# A nanobody against the Trp28–Leu44 face of a DUF3892 protein

The surface covered by this nanobody was a patch of β-strands and adjoining loops on a DUF3892 domain-containing protein from Chloroflexota, with aromatic and aliphatic side chains lying among charged ones. All structures and binding changes here were computed by a model that scores predicted interfaces, and none was measured.

Target sequence: MLKPIFSRPKYDGVVEAVHYEDDGQVAWVRAYERRGPTWSDHVLLDRQTLINRLKKGRRFYAGDRNEFQASEFEVSSRIKLVKTKNGEAIVLGKDKAEKDDLGSLPVI

Starting nanobody: QVQLQESGGGLVQAGGSLRLSCVASGRSISGDLMVWFRQAPGKERKFVAAILDGSTVYAESVKGRFTISRDNAKNTVHLQMNSLKPEDTAVYYCHSTDISGYLHYWGKGTQVTVSS

Computed backbone of the complex, before any changes:
């Protein structure tokens, strides 16, 4: 029998790596996304797609897949969207920024 | 030794099309992150398109005009370029990265020139 429906998941996406444009903007990320009760394989999300996910309230964290529990992730800080003078910045764990900055995430 | 070899570049009029190929030898690129970059004279190298398995992303300037695809059986990645503009003129480079991010390979590049 299927388990009953219960509370929302703790997070909806995990970003494991980032590619920046030369000007420092996030170009795209390598991530996993929740698909109902399961997770996607690796996906690439471009900057605008990631922004749209965040604006819709999807909770993304920096992290990696747990090698011993494939449906589990080791996550760190929340990925957030903050306002800037000229738009928005994608940041890791900060409440203010003027440029994209996903911190210590591996750059690919 | 691993080698990436691009081909399919050339001179084309604005509005035209070209199809670039990147053939890998020395290892399988199945499962690699494959990226096309381009570099115009005097400019920095810029991301064009990337593919990982079936997931693709594109630079905003090429969305709707360029399509990246992969043929794992032929160890090849393609970039179909339609509706070409003079601004697309550049040397196009193929790049591969394994899933760990440690192994990186660059092709030698292929020139694309779009005349107005």
């Amino acid at each position: 029998m299927l388990k009953p429906i219960f509370s929302r998941p703790k997070y909806d996406g995990v970003v494991e790596a980032v590619h920046y444009e030369d000007d420092g903007q996030v170009a795209w990320v390598r991530a996993y996304e929740r698909r109902g009760p399961t997770w996607s394989d690796h996906v690439l999300l471009d900057r605008q797609t990631l922004i749209n996910r965040l604006k819709k309230g999807r909770r993304f964290y920096a992290g990696d897949r747990n090698e011993f529990q494939a449906s589990e992730f080791e996550v760190s800080s929340r990925i957030k969207l903050v306002k800037t003078k000229n738009g928005e910045a994608i940041v890791l764990g900060k409440d203010k920024a003027e440029k994209d900055d996903l911190g210590s995430l591996p750059v690919i | 030794q691993v080698q990436l070899q691009e081909s399919g570049g050339g001179l084309v009029q604005a509005g035209g099309s070209l199809r670039l190929s990147c053939v890998a030898s020395g290892r399988s690129i199945s499962g690699d992150l494959m990226v096309w970059f381009r570099q115009a004279p005097g400019k920095e190298r810029k991301f064009v398109a990337a593919i990982l398995d079936g997931s693709t992303v594109y630079a905003e300037s090429v969305k709707g005009r360029f399509t990246i695809s992969r043929d794992n059986a032929k160890n090849t990645v393609h970039l179909q370029m339609n509706s070409l503009k003079p601004e697309d003129t550049a040397v196009y480079y193929c790049h591969s990265t394994d899933i760990s991010g440690y192994l990186h390979y660059w092709g030698k590049g292929t020139q694309v020139t779009v005349s107005s």

Numbering is sequential along each chain rather than following an antibody scheme. Every edit was made in the nanobody, and each mutant was built on the running best and compared with it.

## CDR2 and the target's strands

Leu52→Val + Ile99→Val shortened two side chains. Leu52 in CDR2 had rested on the target's Arg30, His42 and Leu44, while Ile99 in CDR3 had touched His42 and hydrogen-bonded to Arg30 through its backbone. Predicted binding was essentially unchanged, and the starting design stayed. Val52 kept His42 and Leu44, Val99 had no steady partner, and the binder's Val57 lost the target's Leu45. The missing contacts apparently counted for little.

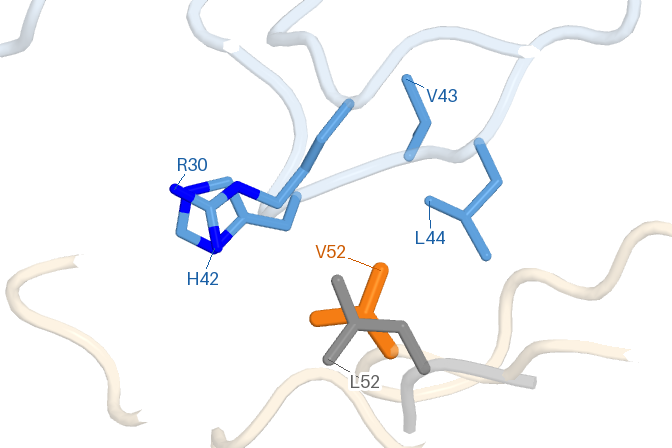
Leu52→Val near target Arg30, His42, Val43 and Leu44, with the old side chain gray, the new one orange and target residues blue. Throughout, dashed lines are the polar contacts of just the one model drawn; some don't hold up in repeat predictions, and the text doesn't count them.

Ile51→Trp + Ser55→Tyr put two aromatics into CDR2. Ile51 had only grazed the target's Leu44, whereas Ser55 had lain against Val43 and Leu44 and hydrogen-bonded to the Leu44 backbone. The predicted loss was large, and the model could not place the binder confidently. A small residue bonded to a backbone sits close to it, so a ring at 55 may have lacked room, though Trp51 could also have distorted the loop.

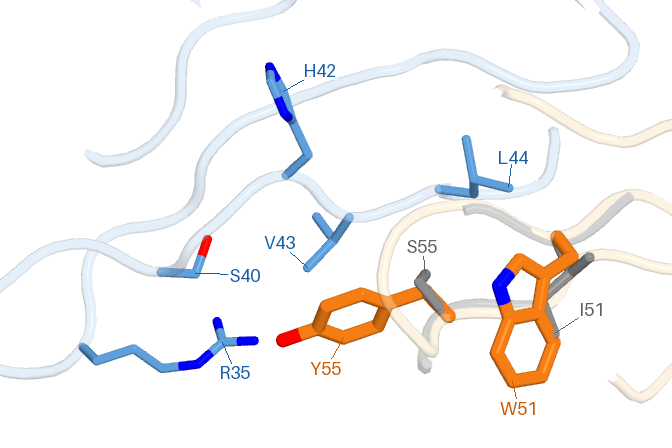
Ile51→Trp + Ser55→Tyr laid onto the earlier pose, with target Arg35, Ser40, His42, Val43 and Leu44.

Ala50→Pro + Ile99→Val changed the alanine lying on the target's Trp28, along with the isoleucine by Arg30 and His42. This pair was predicted to be advantageous and became the running best. Pro50 reached both Trp28 and Leu44, and the binder's Phe47 picked up the target's Ala27. Val99 again had no steady contact, and Val57 again lost Leu45. Proline's compact ring plausibly filled nonpolar space that alanine had left open, although it was never tested alone.

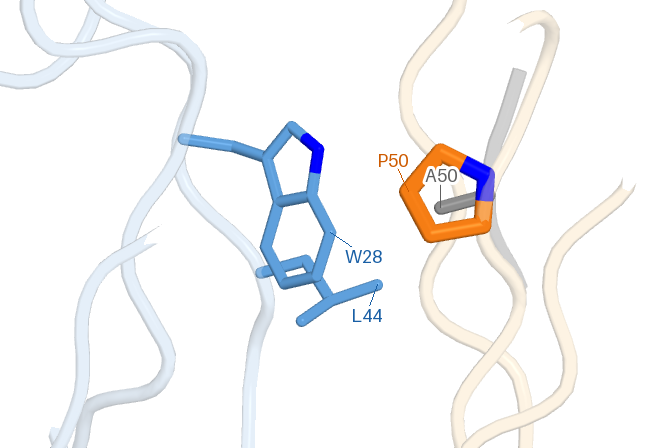
Ala50→Pro beside target Trp28 and Leu44.

## CDR1 and CDR2 around Trp28 and Leu44

Leu33→Lys + Val35→Trp altered CDR1, where Leu33 had spanned the target's Trp28, Leu44 and Ile108 and Val35 had just brushed Trp28. Predicted binding was far weaker, with no reliable docking arrangement. Burying a lysine charge among hydrophobic groups is costly, and the bulky tryptophan may have crowded the same area.

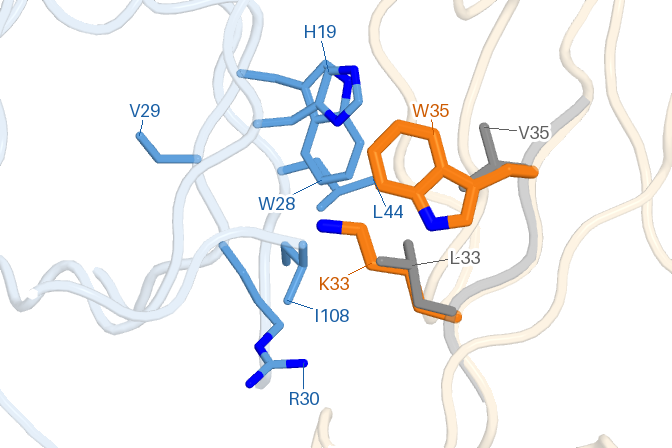
Leu33→Lys + Val35→Trp superimposed on the earlier pose, with target His19, Trp28, Val29, Arg30, Leu44 and Ile108.

Leu52→Arg + Ser55→Tyr replaced the leucine on the target's Arg30, His42 and Leu44 and the serine bonded to the Leu44 backbone. The mutant was far inferior by the score and had no trustworthy pose. Arg52 would have brought positive charge toward Arg30, and Tyr55 again asked for extra room. Either could have been enough.

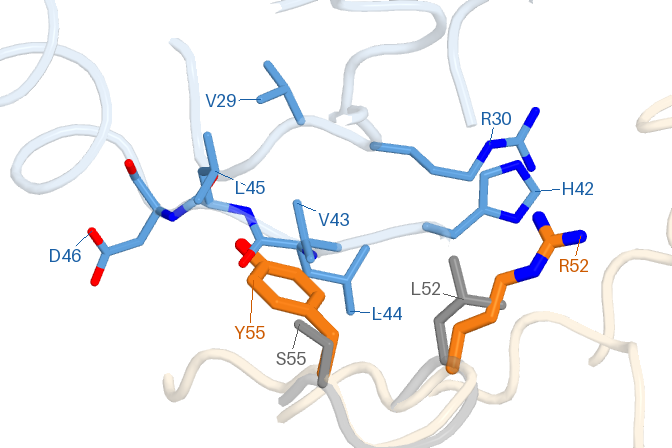
Leu52→Arg + Ser55→Tyr on the earlier pose, with target Val29, Arg30, His42, Val43, Leu44, Leu45 and Asp46.

Leu33→Pro + Val35→Ile exchanged the leucine on the target's Trp28, Leu44 and Ile108 and the valine at the edge of Trp28. The combination was predicted to be severely damaging. Pro33 only skimmed Arg30 and Ile108. Ile35 did settle on Trp28, the binder's Glu44 touched the target's Asp22, and Val99 made a backbone hydrogen bond to Arg30. These additions seemingly could not replace leucine's reach across the hydrophobic patch.

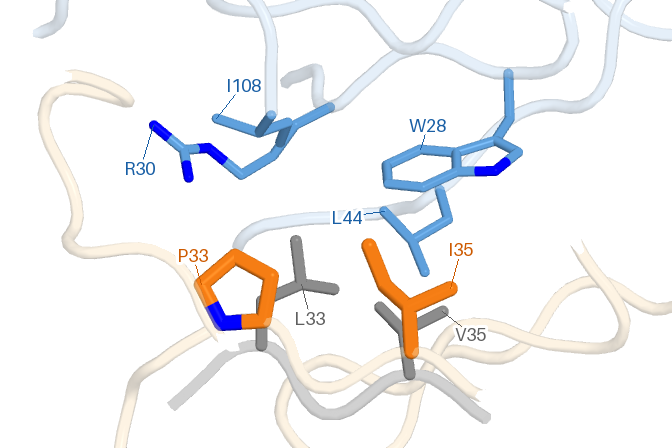
Leu33→Pro + Val35→Ile with target Trp28, Arg30, Leu44 and Ile108.

## CDR3 at Ile108, and CDR2 along the strand edge

Thr97→Arg + Tyr102→Ser edited two CDR3 residues, neither of which had held a steady contact with the target. Predicted binding improved, and both edits were carried forward. Arg97 lay against the target's Ile108, while Ser102 remained unengaged. Arginine's long stem can cover a hydrophobic group while its charged tip stays in water, which may explain the gain, but removing the tyrosine could have contributed.

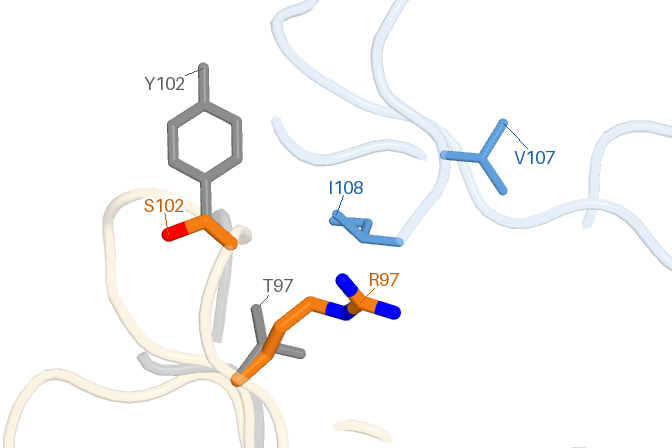
Thr97→Arg + Tyr102→Ser with target Val107 and Ile108.

Ser55→Thr + Arg97→Leu changed the serine on the target's Val43 and Leu44 and the arginine on Ile108. The result was a plain predicted loss. Thr55 kept Val43 and the backbone hydrogen bond but no longer packed against Leu44, and Leu97 still touched Ile108. Threonine's branch may have fitted poorly, or arginine may have supplied something beyond nonpolar contact.

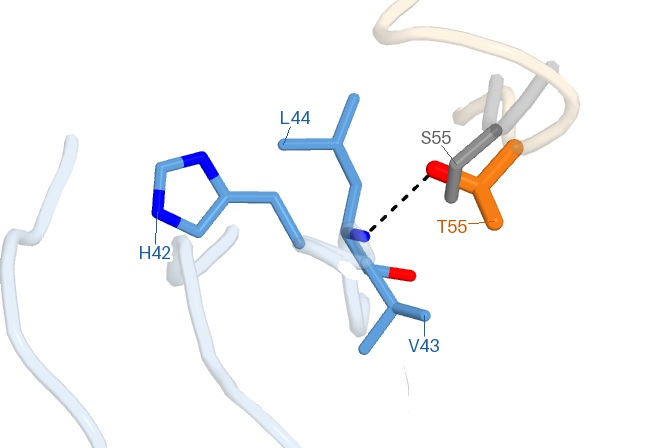
Ser55→Thr beside target His42, Val43 and Leu44.

Leu33→Met + Val57→Ile made two conservative swaps. Leu33 had touched the target's Trp28, Leu44 and Ile108, and Val57 had touched Trp28, Leu44 and Asp46. Predicted binding was sharply reduced. Met33 lost Leu44, Ile57 added Leu45, and the salt bridge from the binder's Lys63 to Asp46 disappeared. Both residues stayed hydrophobic, which suggests that exact shape mattered here.

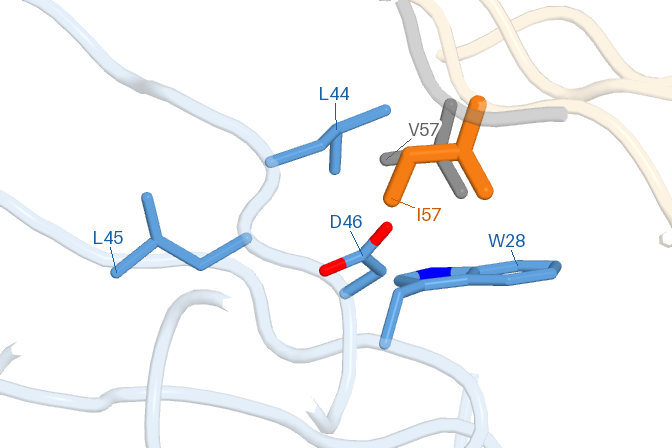
Val57→Ile among target Trp28, Leu44, Leu45 and Asp46.

## The His42 loop and the neighboring hydrophobic patch

Leu52→Val + Ser102→Pro trimmed the leucine on the target's Arg30, His42 and Leu44 and replaced a serine with no steady partner. The mutant was superior by the score and took over as the running best. Val52 gave up Arg30, and Pro102 made no lasting contact. The binder's Asp53, however, now touched Asp41 and hydrogen-bonded to His42, including its backbone.

The smaller valine may have let CDR2 settle closer. Yet that edit had brought no predicted gain in its earlier pairing, so the effect may have depended on the edits acquired since, or on Pro102 stiffening CDR3.

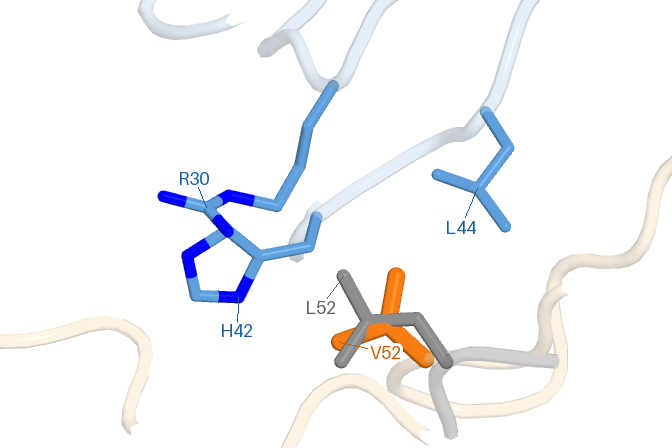
Leu52→Val with target Arg30, His42 and Leu44.

Pro50→Met + Arg97→Met replaced the proline on the target's Trp28 and Leu44 and the arginine on Ile108. Predicted binding fell steeply, and no dependable pose emerged. Methionine may have been too long for a space that had accepted alanine and proline, though the change at 97 cannot be excluded.

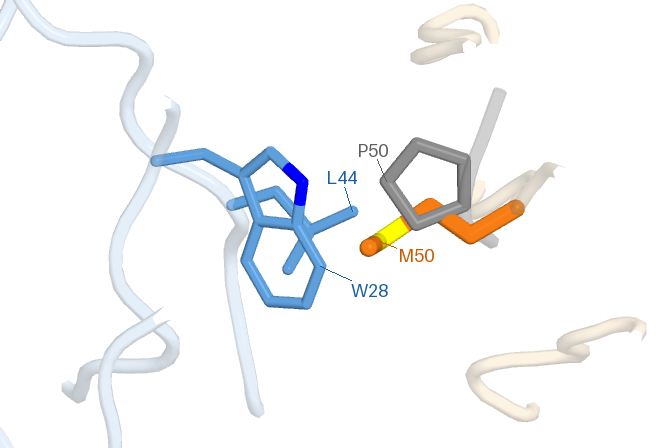
Pro50→Met beside target Trp28 and Leu44.

Ser55→Lys + Thr56→Asp introduced opposite charges into CDR2. Ser55 had touched the target's Val43 and bonded to the Leu44 backbone, and Thr56 had been in marginal contact with Leu44. This was predicted to be highly damaging, with the binder's placement left uncertain. Lysine probably could not reproduce serine's close approach, and aspartate would have been a poor neighbor for leucine.

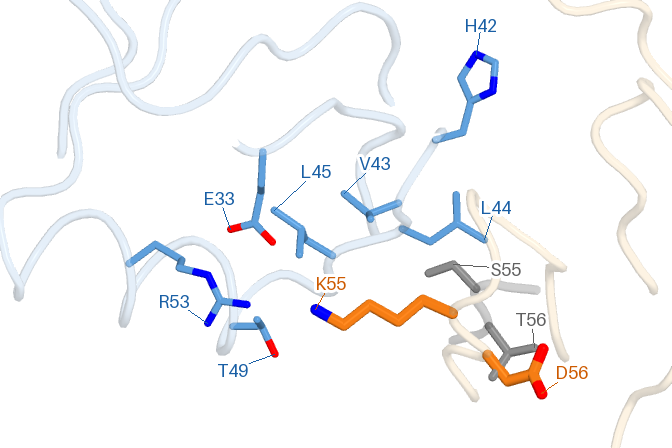
Ser55→Lys + Thr56→Asp overlaid on the earlier pose, with target Glu33, His42, Val43, Leu44, Leu45, Thr49 and Arg53.

Leu33→Ser + Ile51→Phe shrank the residue covering the target's Trp28, Leu44 and Ile108 and enlarged one that scarcely met Leu44. A large predicted loss followed. Ser33 merely grazed Arg30, and Phe51 got no better hold on Leu44. Leaving the hydrophobic patch uncovered was the likeliest cause.

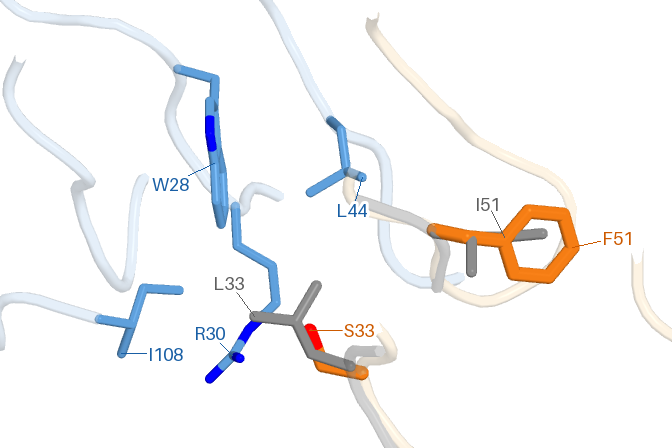
Leu33→Ser + Ile51→Phe with target Trp28, Arg30, Leu44 and Ile108.

Pro50→Lys + Arg97→Tyr changed the residues lying on the target's Trp28 and Leu44 and on Ile108, respectively. By the score it was greatly inferior, and the model found no convincing complex. Lys50 would have forced both length and charge into a snug nonpolar site, while Tyr97's share of the loss could not be separated.

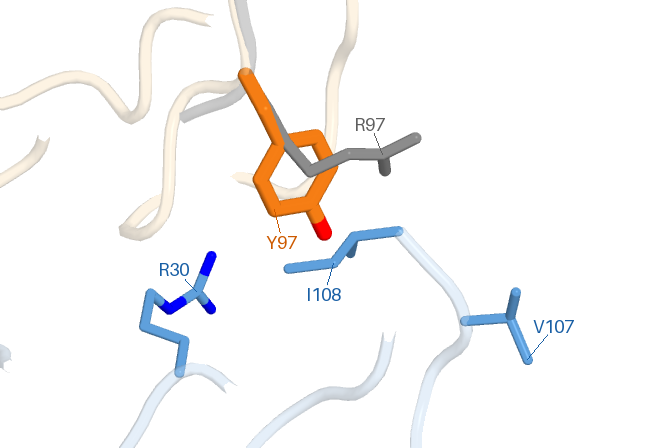
Arg97→Tyr laid onto the earlier pose, with target Arg30, Val107 and Ile108.

## From Asp41 to Asp46, and across to Ile108

Ile51→Thr + Ser55→Met replaced the isoleucine at the fringe of the target's Leu44 and the serine that touched Val43 and bonded to the Leu44 backbone. Predicted binding was much weaker. Thr51 stayed peripheral, Met55 kept Val43 but lost the hydrogen bond, and the binder's Val99 came off Arg30. The missing bond probably mattered, though threonine may also have supported the loop less well than isoleucine.

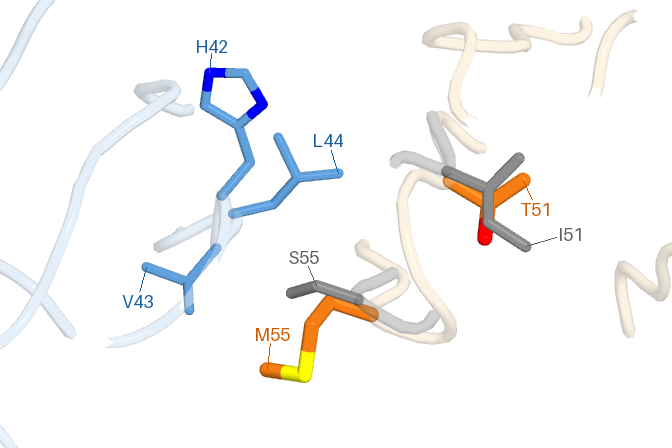
Ile51→Thr + Ser55→Met near target His42, Val43 and Leu44.

Asp53→Glu + Val57→Tyr enlarged two CDR2 residues. Asp53 had hydrogen-bonded to the target's His42 while sitting against the like-charged Asp41, and Val57 had covered Trp28, Leu44, Leu45 and Asp46. The model predicted a heavy loss. Glu53 lost His42 but remained beside Asp41, and Tyr57 kept only Trp28 and Asp46. The binder's Leu33 also slipped off Leu44, and the Lys63 salt bridge to Asp46 broke. The added bulk may have pushed the surfaces apart, leaving repulsion without the compensating hydrogen bonds.

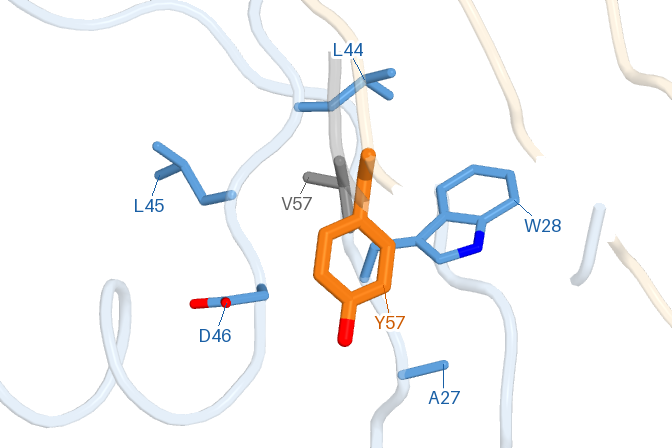
Val57→Tyr among target Ala27, Trp28, Leu44, Leu45 and Asp46.

Leu33→Lys + Arg97→Lys put lysines in place of the leucine on the target's Trp28, Leu44 and Ile108 and the arginine on Ile108. Predicted binding was greatly reduced, and no pose could be assigned with confidence. Since position 97 kept its charge, the new charge at 33 was the likelier culprit, consistent with the earlier Lys33 mutant.

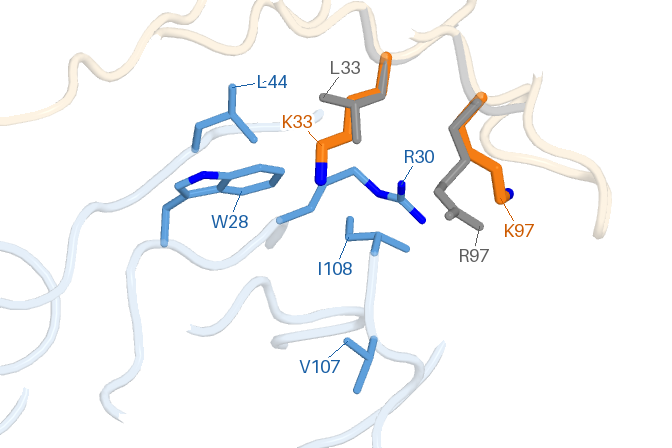
Leu33→Lys + Arg97→Lys on the earlier pose, with target Trp28, Arg30, Leu44, Val107 and Ile108.

## The whole interface

The best design overall carried Ala50→Pro + Leu52→Val + Thr97→Arg + Ile99→Val + Tyr102→Pro. Its predicted binding was far stronger than that of the start, and its interface was modelled with confidence.

Final nanobody: QVQLQESGGGLVQAGGSLRLSCVASGRSISGDLMVWFRQAPGKERKFVAPIVDGSTVYAESVKGRFTISRDNAKNTVHLQMNSLKPEDTAVYYCHSRDVSGPLHYWGKGTQVTVSS

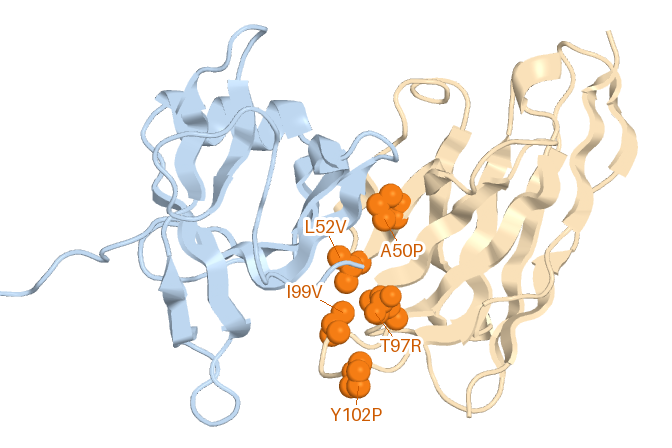
The whole final complex, with the target pale blue, the binder pale orange and side chains that differ from the start as orange spheres.

The predictions favored close-fitting nonpolar cover over the target's Trp28 and Leu44, supplied by the binder's Leu33, Pro50 and Val57, with Val52 bridging Leu44 and His42. Along the target's His42–Leu44 stretch they favored short polar side chains: Asp53 bonding to His42 and Ser55 to the Leu44 backbone. At Ile108 they favored the long Arg97, and nearby Val99 rested on Arg30 and His42 in the final model.

The binder's framework completed the site. Phe37 and Phe47 lay on the target's His19, with Phe47 also covering Ala27 and Trp28, while Lys46 and Lys63 formed salt bridges to the target's Asp22 and Asp46, respectively. None of these four was edited, so their importance rested on modelled contacts alone.

Because edits came in pairs, each single-position preference remained an inference. Taken together, the predictions argued against replacing Leu33, even with methionine, against long or charged side chains at 50, against enlarging 53, 55 or 57, and against trading away Arg97.